# Designing a minibinder against a strand edge of a halobacterial universal stress protein

This site on a universal stress protein from Halobacteria posed a mixed chemical problem. An exposed strand edge offered backbone hydrogen bonds, but it was flanked by hydrophobic side chains that needed covering and charged ones that needed solvent or partners. All structures and binding changes here were computational predictions, unconfirmed by measurement.

Target: MERVLSVIEYNDRSKEMVREAGEIAAAIGAELVVLHVTSEEEFHDNQEQLNDSLASDTTMYSVEKAQEGAKQYAHDQSIELLGDLNVDVTPAGALGERRDEILSVANDHGCDFIFITGQKRSPTGKAIFGDDAQSIILNFDGSVVVRTK

Starting binder: DIYISESDYGKPILTITDKGTVRQEGNTLTFEAEKNGIIYRIDFKPDADISDVLEVLRQIIKLQ

In silico complex, binder last:
Amino acid sequence: MERVLSVIEYNDRSKEMVREAGEIAAAIGAELVVLHVTSEEEFHDNQEQLNDSLASDTTMYSVEKAQEGAKQYAHDQSIELLGDLNVDVTPAGALGERRDEILSVANDHGCDFIFITGQKRSPTGKAIFGDDAQSIILNFDGSVVVRTK
Amino acid sequence: DIYISESDYGKPILTITDKGTVRQEGNTLTFEAEKNGIIYRIDFKPDADISDVLEVLRQIIKLQ
């Protein structure tokens, strides 16, 4: 058991999961990959905001900048959330379909576990997976930990 | 069912069994546990290293 992946998003639940993944990784002596995936929609929205700036006459928001920005976000969140832990953290960033990029990054880094948040709770309290979580569980050869709050 | 148990010098130790269940759907094994309203689910394959899965489970329980 060498590497685990956790996904950081903008919400508090993902930050709590990343912190927990870091604590687990530290305890078992595993390395942690912290991934942020920028969606195509977010990429498009960021381009529009930049184009609306009157001061932005030579600045381009490219695919490369989006990927680097995602990695920088993962890096900054790792310092904030995990800086007091004895764990080796590798930040990663990607642009694309969340489920596909999570699988690709986990495989490229040789991760044994993926830590993700669940999407919805049923009226009976059972975890209900979103399409991304279900796809990752079915297609990942390793183990998947889902936190549903 | 998967249970995590602790023993101590002649003292009874409660088996940590609350809310843990193992289910199988096709070729995927699932363990679920709930503590303090948070549900954790681990999905793994029959050929997974079960000692790794159990160690991750133990750490999840300790965090609570």

The binder's strand 4 paired with target V144, V146 and T148, while its helix lay across target I24, I28 and F113. Each variant was built on the reference, meaning the best design so far. Residues belong to the binder unless marked as the target's.

## The strands and adjoining loop

Taken together, I to V at position 13, T to I at 28, L to I at 29 and D to A at 43 appeared to favor predicted binding. Where threonine had only grazed target I137, I28 lay against target I137 and L138, a plausible hydrophobic gain. A43 kept the backbone pairing, positions 13 and 29 stayed off the interface, and E32 gained a salt bridge to target R121. This became the reference.

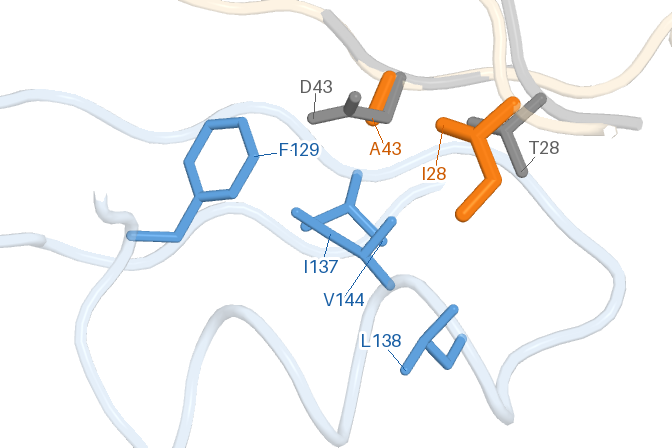
D to A at 43 and T to I at 28 near target I137, L138 and V144, with old side chains gray, new ones orange and target residues blue. Throughout, dashed lines are the polar contacts of just the one model drawn; the text follows the consensus of the predictions, so the two can differ.

In the variant with F to A at position 44 and K to R at 45, predicted recognition was poorer than in the reference. R45 kept lysine's hydrogen bond to the target F140 backbone and also reached target L138 and D141. Position 44 hardly met the target either way, so losing its ring may have weakened the binder's own fold.

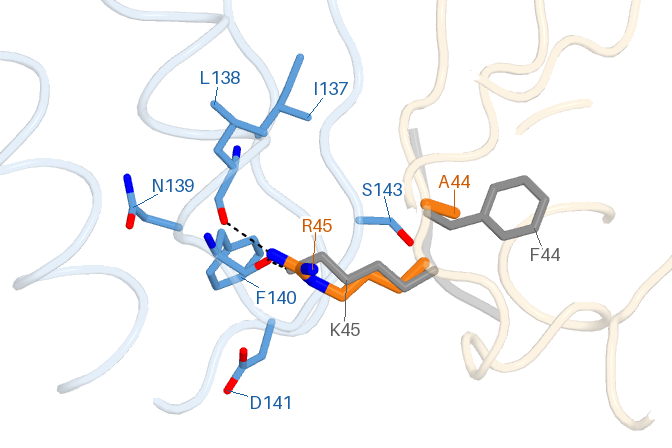
K to R at 45 and F to A at 44 near target L138, F140, D141 and S143.

## The helix face and position 45

With K to E at position 45, E to I at 55, V to A at 56 and I to V at 60, the modelled complex seemed much more loosely bound. The binder could not be placed reliably. V56 had covered target F113 and F115, and I60 target V145, so shrinking both may have hollowed the interface. E45 also risked repulsion from target D141.

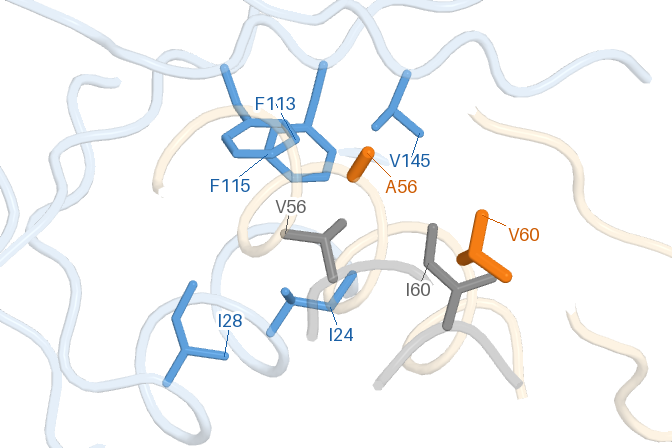
V to A at 56 and I to V at 60, laid onto the earlier pose, near target F113, F115 and V145.

As a pair, K to I at position 45 and L to Q at 63 appeared to strongly disfavor predicted binding. Again no dependable arrangement emerged. Isoleucine's side chain could not replace lysine's hydrogen bond to target F140, and glutamine offered less hydrophobic cover for target I24.

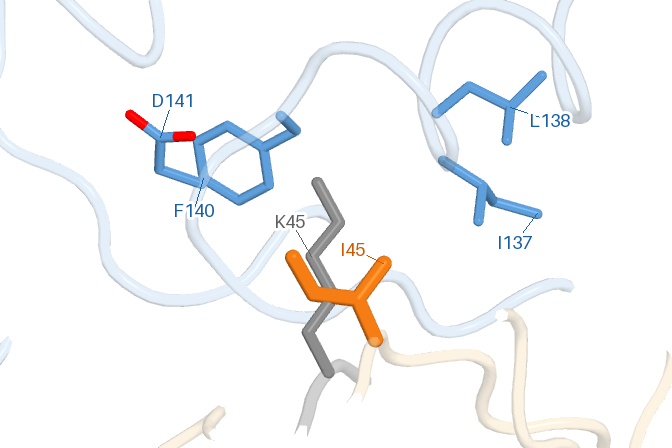
K to I at 45 near target I137, L138, F140 and D141.

## Around target I137

In the variant with A to Y at position 43 and V to M at 53, computed recognition fell below the reference. Y43 extended alanine's contact with target I137 to target F129 and V146, but I28 lost its hydrophobic partners and E32 its salt bridge, suggesting that the ring displaced its neighbors. M53 lost valine's faint contacts.

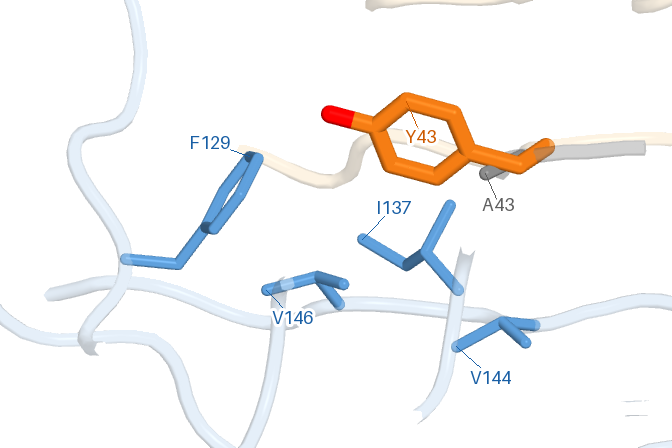
A to Y at 43 near target F129, I137, V144 and V146.

With I to Y at position 28, A to S at 43, D to E at 52 and L to M at 63, the predicted complex seemed more loosely bound. Y28, S43 and M63 largely preserved the old contacts. However, E52 approached the like-charged target E2 and the E32 salt bridge disappeared, so electrostatics may have contributed.

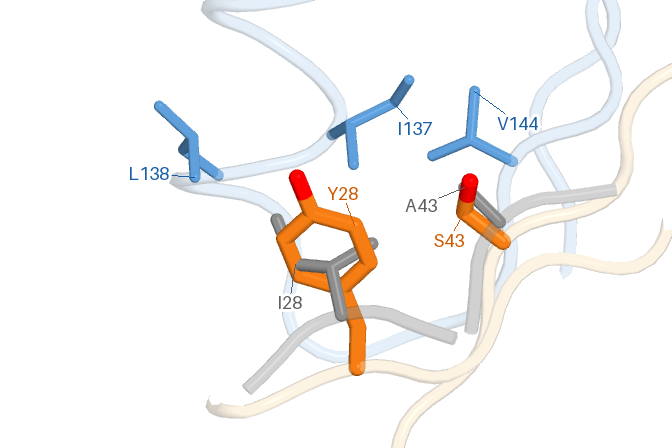
A to S at 43 and I to Y at 28 near target I137, L138 and V144.

## Strand 4 and the helix end

Taken together, R to Y at position 41 and L to Y at 63 appeared to favor predicted binding. R41 had sat near the positively charged target R121. Tyrosine removed that repulsion, kept target F129 covered, reached target T148 and hydrogen-bonded to target K120. Y63 lost leucine's contacts, making position 41 the likelier source of the gain. Both were carried forward.

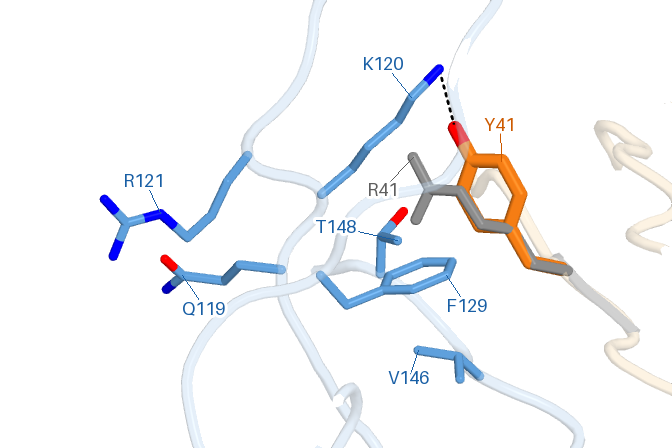
R to Y at 41 near target K120, R121, F129 and T148.

In the variant with A to D at position 43 and Y to L at 63, predicted recognition improved over the reference. Both replacements restored starting residues. L63 settled against target E20, E23 and I24, whereas D43 made the same contacts as alanine, so the helix end offered the clearer explanation. Y41 lost its hydrogen bond to target K120, suggesting that bond was dispensable. This became the reference.

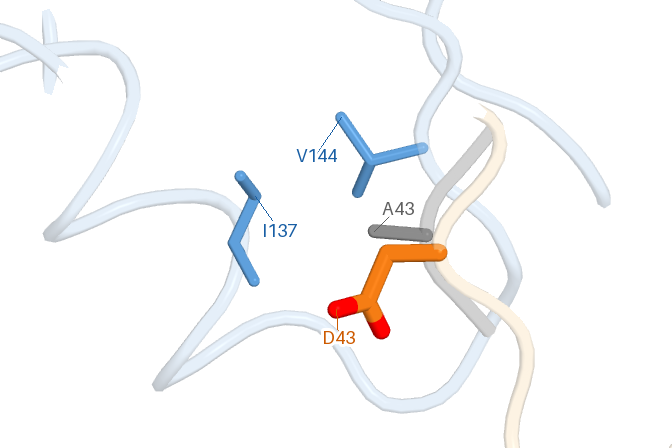
A to D at 43 beside target I137 and V144.

With I to F at position 39 and L to F at 63, the modelled complex seemed more loosely bound. F39 retained the backbone bonds to target T148 and added contact with target K120, A127 and F129, while F63 kept leucine's partners. Y41 shifted off target T148, so the neighboring rings may have competed for space.

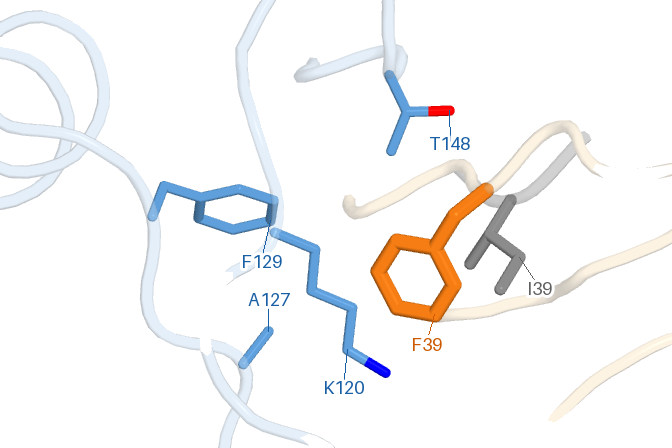
I to F at 39 near target K120, A127, F129 and T148.

## The middle of strand 4

In combination, I to Y at position 28, Y to G at 41, D to M at 43 and Q to R at 64 appeared to strongly disfavor predicted binding. G41 kept its backbone pairing but gave up the ring's cover of target A127, F129 and T148, and glycine generally destabilizes strands. New contacts from M43 to target F129 and from Y28 to target Q134 apparently could not compensate. Position 64 stayed clear of the target.

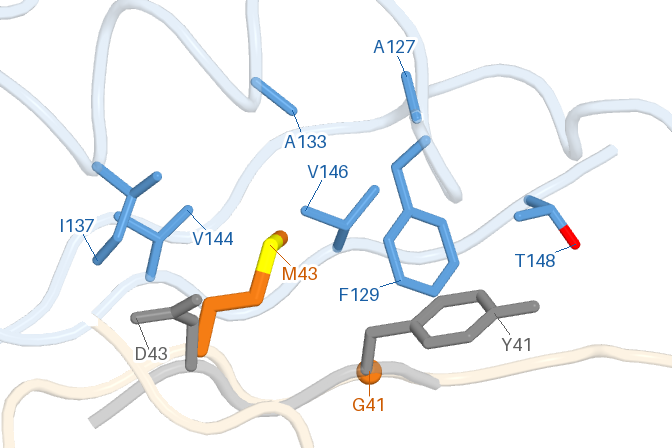
D to M at 43 and Y to G at 41 near target A127, F129, I137, V146 and T148.

In the variant with I to R at position 28, I to M at 42, V to L at 53 and E to Q at 55, computed recognition was far poorer than in the reference. M42 still met target V145, Q55 still met target I28, and positions 28 and 53 remained marginal. V56 lost target F115 and Y41 lost target T148, but these shifts hardly explained so large a drop.

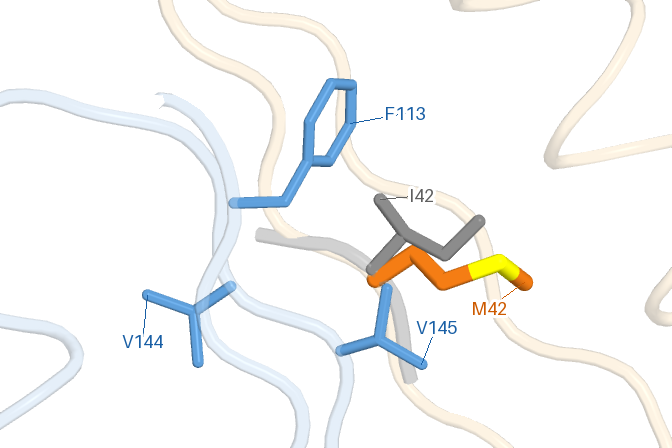
I to M at 42 near target F113, V144 and V145.

With D to N at position 43 and K to H at 45, the predicted complex seemed much more loosely bound. N43 matched aspartate's contacts, and H45 added hydrogen bonds to target D141 and S143. Histidine is mostly neutral, though, so charge attraction to target D141 may have weakened. Y41, V56 and L63 also lost partners.

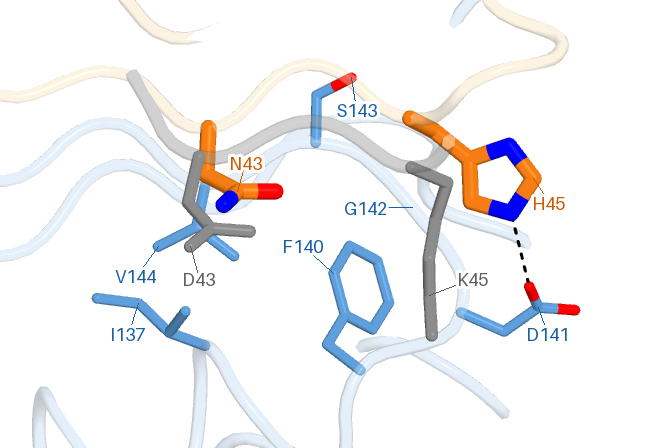
K to H at 45 and D to N at 43 near target I137, D141, S143 and V144.

## Along the strand and helix

Taken together, I to Y at position 39 and A to L at 48 appeared to strongly disfavor predicted binding. Y39 added a hydrogen bond to target K120, and L48 reached target F113. Yet Y41 left target T148, as it had beside F39, and V56 left target F115. The added bulk may have disturbed the existing fit.

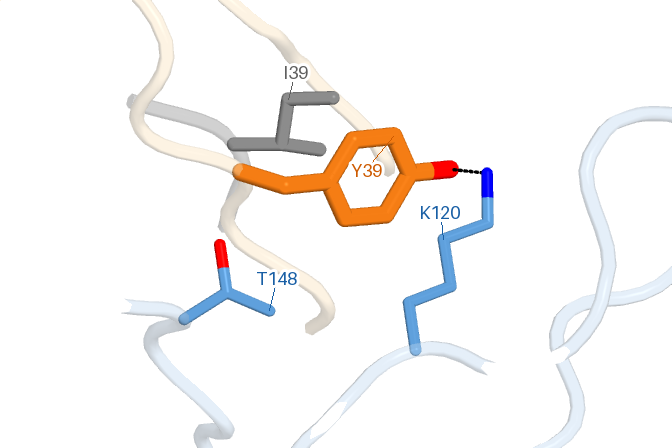
I to Y at 39 near target K120 and T148.

In the variant with I to A at position 42 and Q to E at 59, predicted recognition was poorer than in the reference. Alanine only brushed target V145, which isoleucine had covered, probably leaving a gap. E59 kept glutamine's contacts but put a charge against the nonpolar target I24 and A27, while E55 moved near the like-charged target E2.

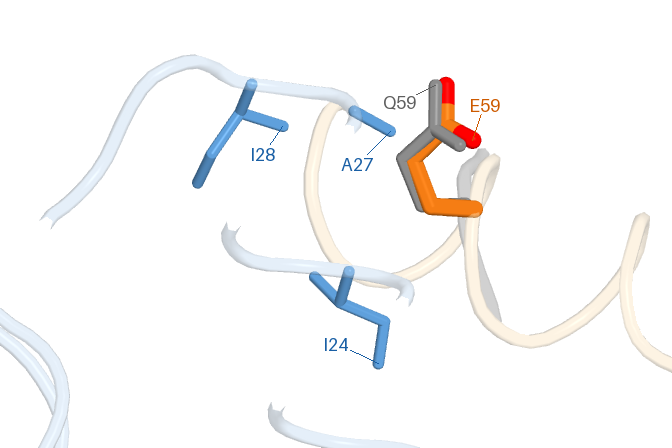
Q to E at 59 near target I24, A27 and I28.

With Y to R at position 40, D to E at 43, V to A at 53 and L to Q at 63, the modelled complex seemed far more loosely bound. The binder docked differently: position 40 gave up its hydrogen bonds to target E20 and R147 and paired with target V144, while E43 moved to target T148. Neither A53 nor Q63 held contact. Y40 may therefore have helped set the strand alignment.

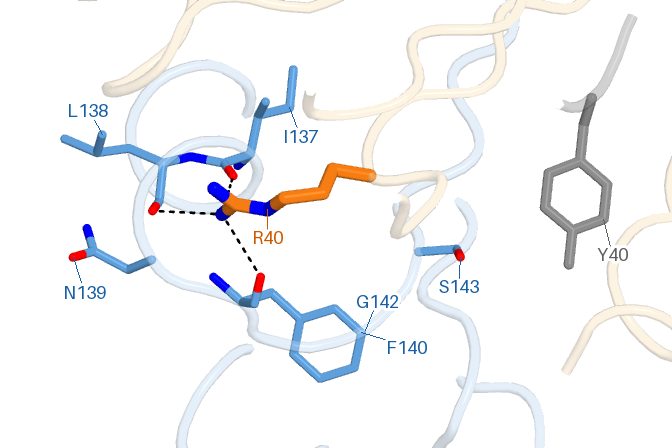
Y to R at 40, with the old binder laid onto the new pose, near target I137, L138 and F140.

As a set, I to A at position 28, Y to R at 41, D to G at 43 and R to K at 58 appeared to strongly disfavor predicted binding. R41 reached target Q134 and I137 but abandoned target A127 and T148. G43 kept its backbone pairing while losing target I137, and probably made the strand more flexible. Positions 28 and 58 contributed little contact before or after.

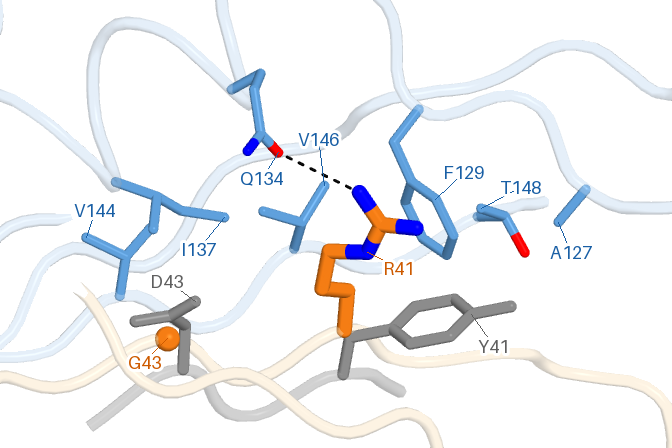
Y to R at 41 and D to G at 43 near target F129, Q134, I137 and T148.

## The whole interface

The best design was the eighth variant, predicted to bind far better than the start, with a confidently modelled interface. It retained V13, I28, I29 and Y41.

Final binder: DIYISESDYGKPVLTITDKGTVRQEGNIITFEAEKNGIIYYIDFKPDADISDVLEVLRQIIKLQ

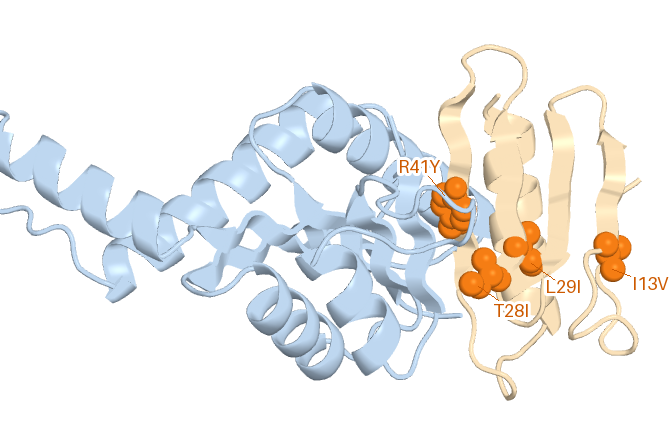
The final complex, with the target pale blue, the binder pale orange and side chains differing from the start as orange spheres.

Replacements always came in groups, so single-position preferences remained inferences. The predictions favored a strand pairing through positions 39, 41 and 43 with target T148, V146 and V144. Along it, they favored isoleucine at 39, tyrosine at 40 bonding to target E20 and R147, tyrosine at 41 over target F129, isoleucine at 42 against target V145, and a compact aspartate or alanine at 43, with lysine at 45 near target D141. On the helix, they favored valine at 56 over target F113 and F115, neutral glutamine at 59, and leucine at 63 against target I24.

The predictions argued against rings at 39, bulk at 43, glycine in the strand, smaller side chains at 42, 56 or 60, and like charges near target R121 or E2. New contacts often came with the loss of existing ones and did not reliably improve predicted binding.